# Side-chain replacements in a nanobody directed at a plasmid stabilization protein

The nanobody covers a largely helical surface of a plasmid stabilization protein from Sphingobacteriaceae, together with a strand near the target's N-terminus. Acidic, basic and hydrophobic side chains all contribute to this surface. Every structure and outcome described here is a computational prediction, and none comes from an assay.

Target sequence: MKLEVRWTPNAEQTFDVIYQFVLEQWGFEIAENLKLKILKTLDQISEQPFLFQESSLKDVRKAVISKYTSLFYEVLENHILLVFFWDNRQQPIF

Starting nanobody: QVQLQESGGGLVQPGGSLRLSCSASGSTSSINKLGWYRQALGKQRELVANISSRGFPIYIDSVKGRFTISRDNAKNMVYLQMNSLKPEDTAVYFCNAEIYRSSGSYKFTQYWGQGTQVTVSS

Structure prediction before any mutation:
Amino acid sequence: MKLEVRWTPNAEQTFDVIYQFVLEQWGFEIAENLKLKILKTLDQISEQPFLFQESSLKDVRKAVISKYTSLFYEVLENHILLVFFWDNRQQPIF
Amino acid sequence: QVQLQESGGGLVQPGGSLRLSCSASGSTSSINKLGWYRQALGKQRELVANISSRGFPIYIDSVKGRFTISRDNAKNMVYLQMNSLKPEDTAVYFCNAEIYRSSGSYKFTQYWGQGTQVTVSS
Repeated sequence: MKLEVRWTPNAEQTFDVIYQFVLEQWGFEIAENLKLKILKTLDQISEQPFLFQESSLKDVRKAVISKYTSLFYEVLENHILLVFFWDNRQQPIF
Repeated sequence: QVQLQESGGGLVQPGGSLRLSCSASGSTSSINKLGWYRQALGKQRELVANISSRGFPIYIDSVKGRFTISRDNAKNMVYLQMNSLKPEDTAVYFCNAEIYRSSGSYKFTQYWGQGTQVTVSS
């Protein structure tokens, strides 16, 4: 059974910032490939909500999207809640 | 369901200006990005600019400084002000909307207008 995936405003904003950076640094094709990697990861989480390990944040799991991008999400009763995207080149404190 | 309708295309001389408009209707409150792509004869469709619901514009390098994208969320409109037009800008310009929404396996849903022709010729 697949759980619905929902975006928080913070997840939308952090994705937009990362997408803009990737677009500026490596161009449109690479930025669009980030979207494809995200889609694949969301499909995995939707089908296997607990596939990725818990993070240091209570009840928040961490999915590594790519070398440069991670997704933090929660598994709720009826859906997956995307909390934020993170640039892995920063020191992970989460 | 989102429907998009472009307007404002036309024939203009090099160095001229055009303003493209796109009206969005339907389920517009969930649109995360509105933008413009273009497709020249014999080429693939490419991003020109987009703008998030929070007002973050993104441009490709070839149009920076010449084109300005803006968005009116109350009217569900997106605009592309095109200045200093060049023959290389000749293309069909498509309005695009993107929604960060899940239904089963779907995460990024895109909607497209029918396009408006921009021709830059002397």

Numbering is sequential along each chain and follows no antibody scheme. In the starting model, the binder's CDR1 and CDR2 loops meet the target between Glu12 and Gln20, while CDR3 reaches target residues including Val5, Trp7, Lys35 and Leu39. Framework residues Tyr37 and Leu47 rest on target Phe28. A script makes each candidate from the incumbent, the best design so far, and all replacements are in the binder.

## 1. Glu98Ser

The predicted binding outlook for Glu98Ser is negative. In the starting design, CDR3 Glu98 forms a salt bridge with target Lys35. Serine is short and uncharged, so loss of that pairing is a likely cause, although the candidate cannot be placed reliably on the target. The starting design remains the incumbent.

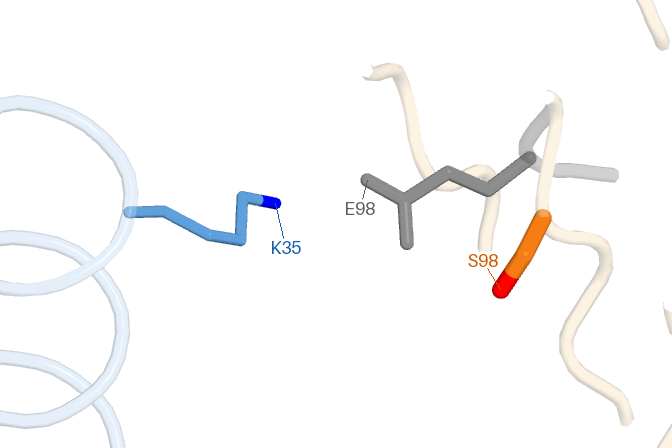
Glu98Ser is shown beside target Lys35, with the old side chain in gray, the new one in orange and the target in blue. Throughout, dashed lines are the polar contacts of just the one model drawn; the text counts only contacts that most of the models share.

## 2. Lys33Leu

The Lys33Leu replacement is predicted to be roughly neutral for affinity. CDR1 Lys33 pairs with target Asp16, whereas leucine lies against target Tyr19. The pose shifts: binder Leu47 gains target Leu23, binder Tyr100 gains target Asp16 and a backbone hydrogen bond to Trp7, and binder Ile58 leaves Tyr19. Gains and losses may cancel, and Lys33 is retained.

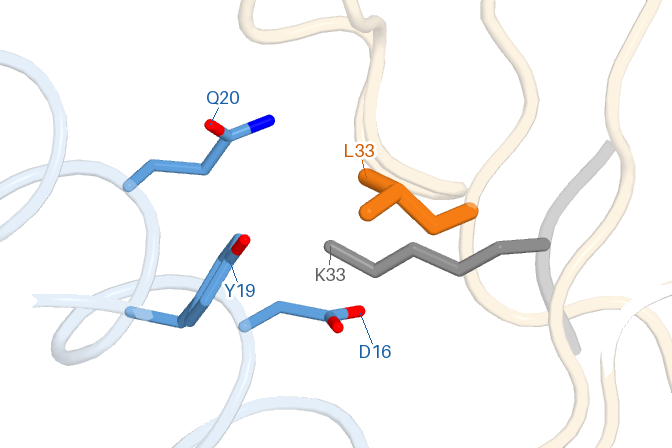
Lys33Leu is shown with target Asp16, Tyr19 and Gln20.

## 3. Arg54Ser

Within the binder, Arg54Ser increases predicted affinity. Both residues at this CDR2 position only graze target Gln13, so the contacts do not explain the gain. The candidate becomes the incumbent.

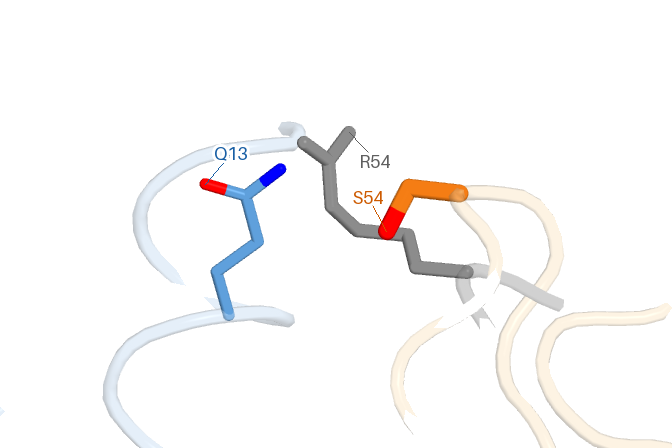
Arg54Ser is shown beside target Gln13.

## 4. Glu98Arg

The computed verdict on Glu98Arg is much weaker binding. A positive side chain replaces the carboxylate that pairs with target Lys35, plausibly turning attraction into repulsion. No dependable pose emerges, and the incumbent stands.

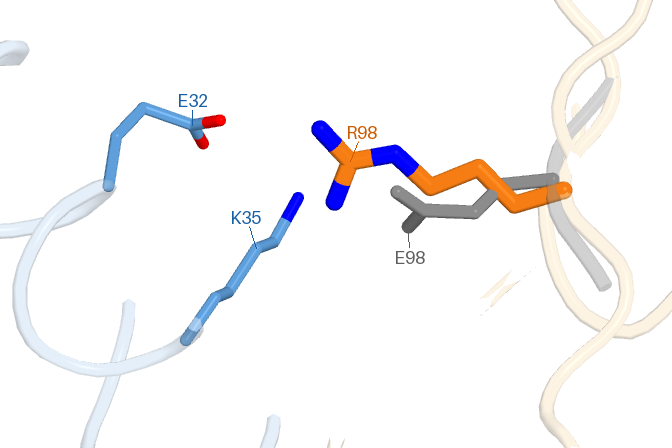
Glu98Arg is laid onto the earlier design's pose, with target Glu32 and Lys35.

## 5. Tyr100Leu/Phe108Glu

For Tyr100Leu/Phe108Glu, the modelled binding outlook is unfavorable. In the incumbent's CDR3, Tyr100 contacts target Trp7, Glu12 and Phe15 and hydrogen-bonds to Asp16, while Phe108 lies against target Trp7, Phe15, Lys35 and Leu39. Leucine lacks the ring and hydroxyl, and glutamate would bring charge to a mostly nonpolar patch. Either could be responsible, and the candidate, whose pose is uncertain, is dropped.

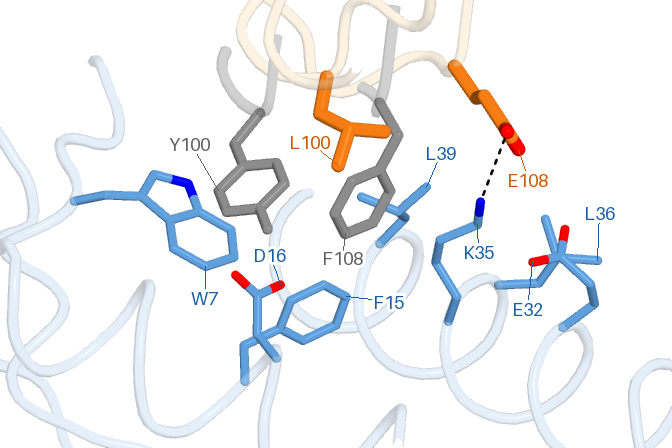
Tyr100Leu/Phe108Glu is shown with target residues including Trp7, Phe15, Asp16, Lys35 and Leu39.

## 6. Ser103Arg

The Ser103Arg replacement leaves expected affinity about the same. Neither residue at this CDR3 position holds a persistent contact with the target, which fits the lack of effect. The incumbent is unchanged.

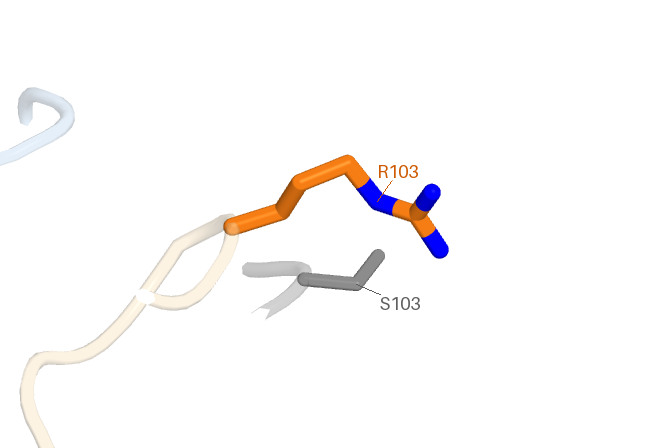
Ser103Arg is shown with no target residue close enough to draw.

## 7. Ile58Lys/Phe108Trp

Within the binder, Ile58Lys/Phe108Trp sharply decreases predicted affinity. CDR2 Ile58 rests against target Asp16 and Gln20, and Phe108 occupies the patch around target Phe15 and Leu39. Lysine may pack less well than branched isoleucine, and tryptophan may be too bulky, but their effects cannot be separated. The candidate has no reliable pose and is set aside.

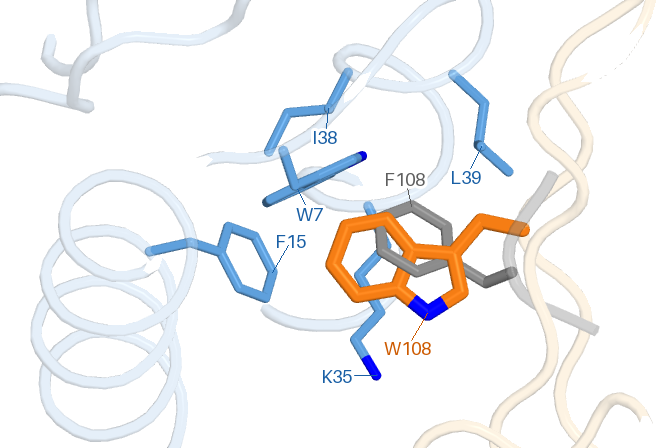
Phe108Trp is shown with target Trp7, Phe15, Lys35, Ile38 and Leu39.

## 8. Glu98Ile/Phe108Met

The verdict on Glu98Ile/Phe108Met is a large loss in modelled binding. Isoleucine cannot form the salt bridge to target Lys35, and methionine puts a flexible chain in place of the ring that lies against the same lysine and its nonpolar neighbors. Hydrophobicity alone appears insufficient here, though the new contacts are unresolved. Neither replacement is kept.

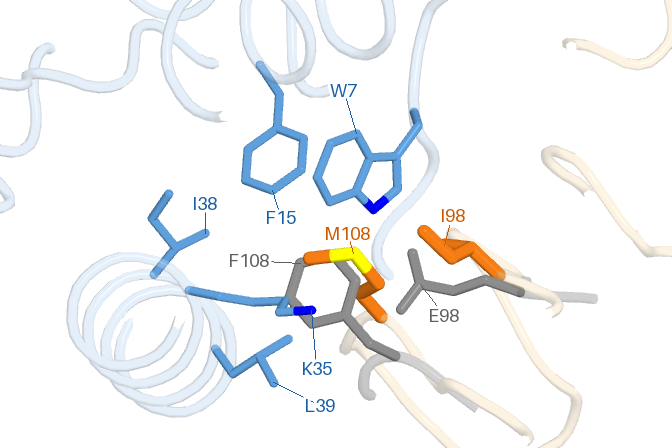
Glu98Ile/Phe108Met is shown with target Trp7, Phe15, Lys35, Ile38 and Leu39.

## 9. Phe56Tyr/Ile58Lys

The predicted binding outlook for Phe56Tyr/Ile58Lys is strongly negative. In CDR2, Phe56 covers target Asp16 and Val17, beside the contact of Ile58 with target Asp16 and Gln20. Both replacements add polarity, which may disturb this packing despite the nearby acid. The candidate finds no convincing placement, and the incumbent stays.

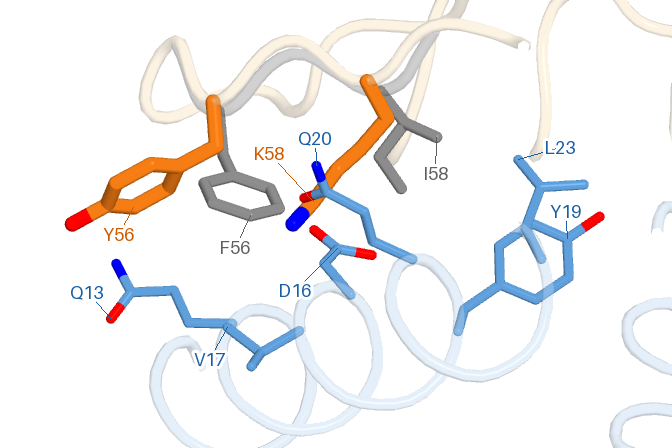
Phe56Tyr/Ile58Lys is laid onto the earlier pose, with target residues including Asp16, Val17, Tyr19 and Gln20.

## 10. Ser53Asn/Glu98Gln

The Ser53Asn/Glu98Gln replacements greatly reduce computed affinity. CDR2 Ser53 has no stable target contact, whereas Glu98 pairs with target Lys35. Loss of that charge is the likelier cause, but this candidate does not isolate it and yields no trustworthy pose. It is discarded.

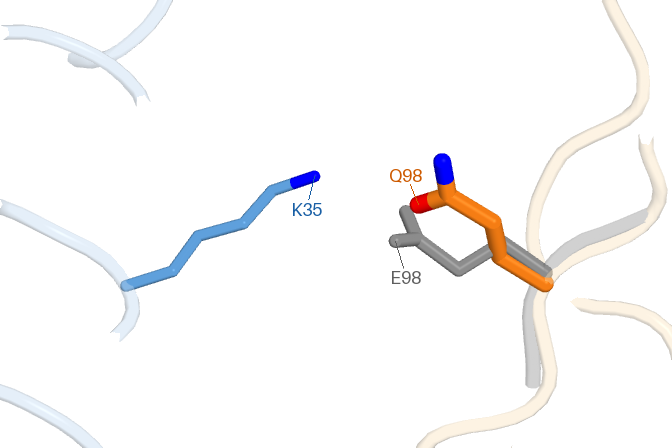
Glu98Gln is laid onto the earlier pose beside target Lys35.

## 11. Tyr100Asp/Arg101Ile

Within CDR3, Tyr100Asp/Arg101Ile markedly lowers expected affinity. Arg101 makes no lasting contact in this incumbent, but Tyr100 engages target Trp7, Glu12, Phe15 and Asp16. Aspartate would remove the aromatic packing and place a negative charge near two acids. Without a settled pose this remains an inference, and neither replacement is carried forward.

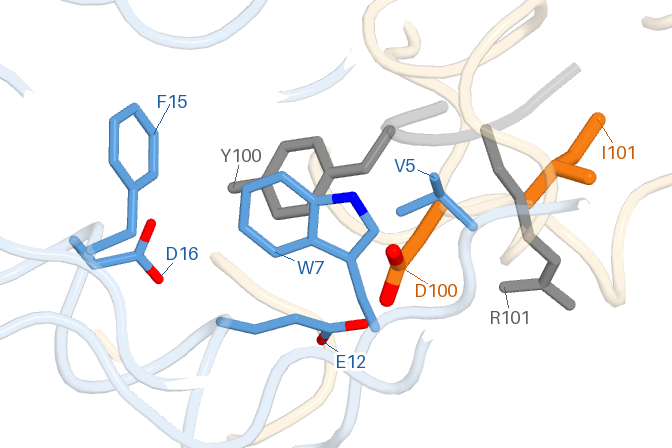
Tyr100Asp/Arg101Ile is laid onto the earlier pose, with target Val5, Trp7, Glu12, Phe15 and Asp16.

## 12. Ile58Arg/Phe108Tyr

The computed verdict on Ile58Arg/Phe108Tyr is far poorer binding. Arginine brings a long, charged chain to where Ile58 meets target Asp16 and Gln20, and tyrosine adds a hydroxyl to the ring facing target Phe15 and Leu39. Either may spoil a close fit, although the candidate's placement is uncertain. The incumbent holds.

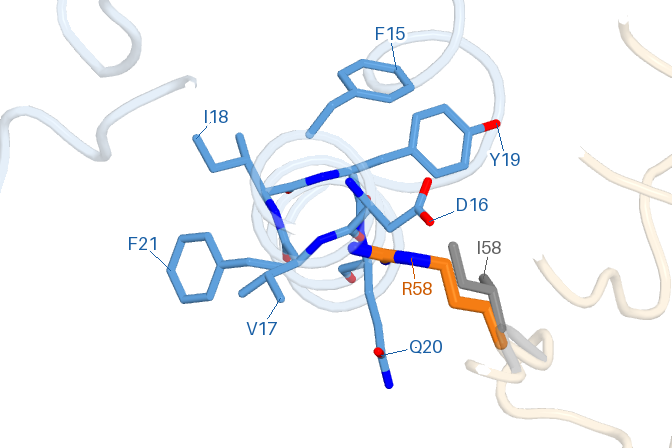
Ile58Arg is laid onto the earlier pose, with target Phe15 through Phe21.

## 13. Glu98Gln

For Glu98Gln alone, the predicted binding outlook is strongly negative. Glutamine keeps roughly the shape of glutamate but cannot form its salt bridge with target Lys35, and no reliable pose results. Together with the serine and arginine variants, this points to a need for negative charge, though the contacts do not explain why serine costs less. Glu98 is retained.

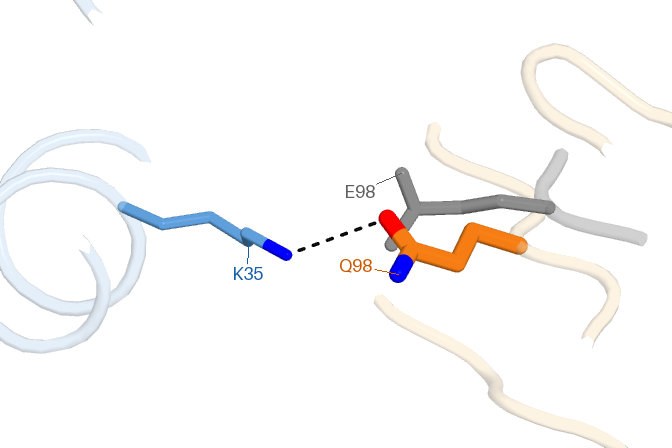
Glu98Gln is shown beside target Lys35.

## 14. Tyr59Ile

The Tyr59Ile replacement is about neutral for modelled affinity. CDR2 Tyr59 only brushes target Leu23, and isoleucine makes no consistent contact, so little seems to be at stake. The incumbent keeps Tyr59.

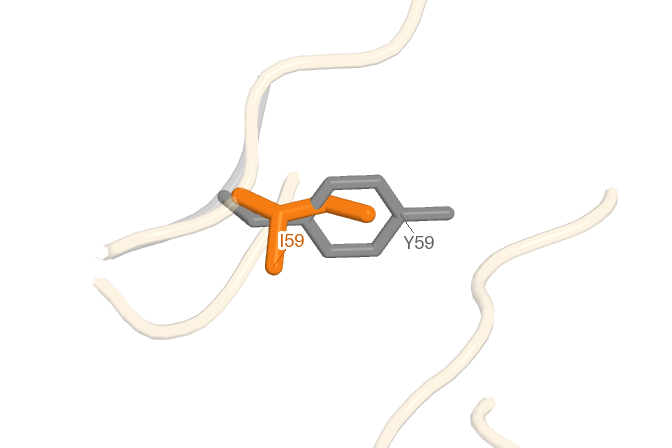
Tyr59Ile is shown with no target residue near enough to draw.

## 15. Ser53Arg/Pro57Tyr

Within CDR2, Ser53Arg/Pro57Tyr greatly increases predicted affinity. Arg53 forms a salt bridge with target Glu12 where serine had no regular partner, while Tyr57, like proline, only skims target Gln20. Binder Ser54 gains contact with target Gln13 and a hydrogen bond to Asp16, and binder Tyr100 now packs against that aspartate. Salt bridges from binder Lys33 to target Asp16 and from binder Lys64 to target Glu24 are lost.

The new charge pair suits this acidic stretch of helix, but removing proline may also let the loop settle differently. Neither replacement is tested alone, and both enter the new incumbent.

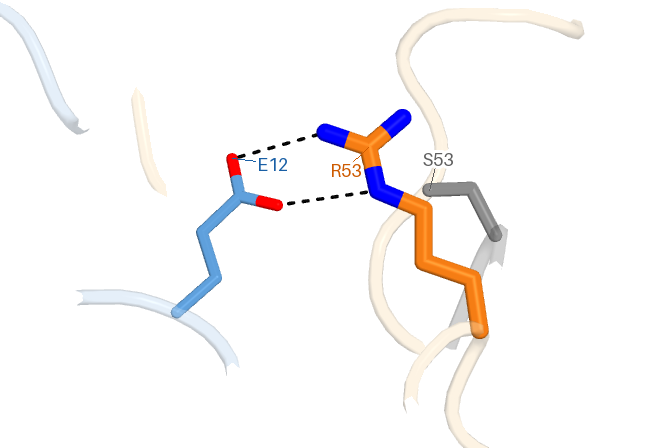
Ser53Arg is shown beside target Glu12.

## 16. Arg101Pro/Ser103Arg

The computed verdict on Arg101Pro/Ser103Arg is much stronger binding. In the incumbent, Arg101 now pairs with target Glu12, and Ser103 lightly touches target Glu4. Pro101 gives up the salt bridge but lies against target Leu39 and Leu42, and its backbone hydrogen-bonds to Trp7. Arg103 makes a backbone-to-backbone hydrogen bond with target Val5, while binder Phe108 loses contact with Trp7.

Proline's rigid, nonpolar ring may both suit the leucines and align CDR3 with the target strand. Ser103Arg alone is about neutral in candidate 6, which suggests that proline or the combination matters, although that comparison uses an earlier incumbent. Both replacements are kept.

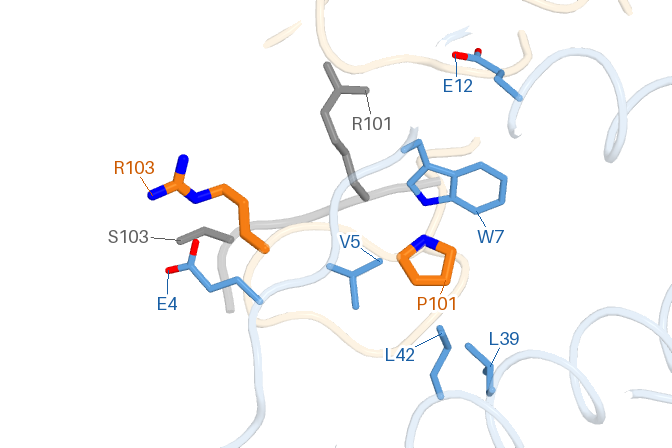
Arg101Pro/Ser103Arg is shown with target Glu4, Val5, Trp7, Glu12, Leu39 and Leu42.

## The final design and what the target favors

Candidate 16 is the best design overall. It carries Ser53Arg/Arg54Ser/Pro57Tyr/Arg101Pro/Ser103Arg and is predicted to bind far better than the starting nanobody, with a confidently modelled interface.

Final nanobody: QVQLQESGGGLVQPGGSLRLSCSASGSTSSINKLGWYRQALGKQRELVANISRSGFYIYIDSVKGRFTISRDNAKNMVYLQMNSLKPEDTAVYFCNAEIYPSRGSYKFTQYWGQGTQVTVSS

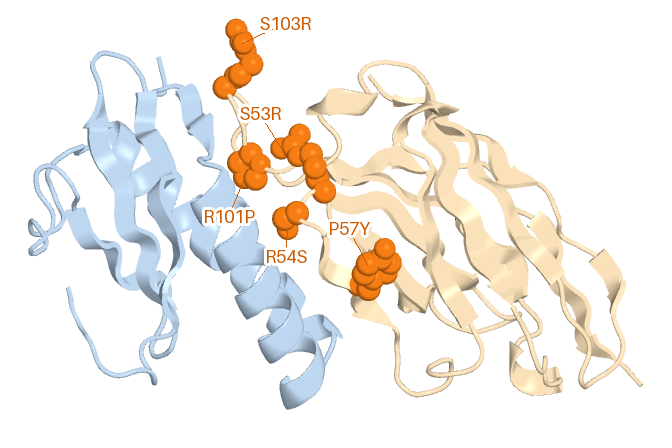
The final complex shows the target in pale blue and the binder in pale orange, with side chains that differ from the start as orange spheres.

The predictions favor a negative charge at binder position 98, opposite target Lys35. This is the best-isolated preference, since serine, glutamine and arginine each lower predicted affinity on their own. Elsewhere in CDR3, they favor rings against the target's nonpolar surface: Tyr100 on Trp7 and Phe15, Pro101 on Leu39 and Leu42, and Phe108 on Phe15, Ile38 and Leu39. The backbone at positions 101 and 103 hydrogen-bonds to the target strand. Binder Tyr106, never varied, extends the final interface to target Leu3, Val5, Leu42 and Ser46.

In CDR2, the favored arrangement sets positive Arg53 against target Glu12 and the small, polar Ser52 and Ser54 against target Asp16. Hydrophobic Phe56 and Ile58 lie along the same target helix.

The predictions argue against neutralizing or reversing the charge of Glu98. They also disfavor designs with a positive residue at position 58, no ring at position 100, or the tested substitutes for Phe56 and Phe108, although that evidence comes only from paired replacements.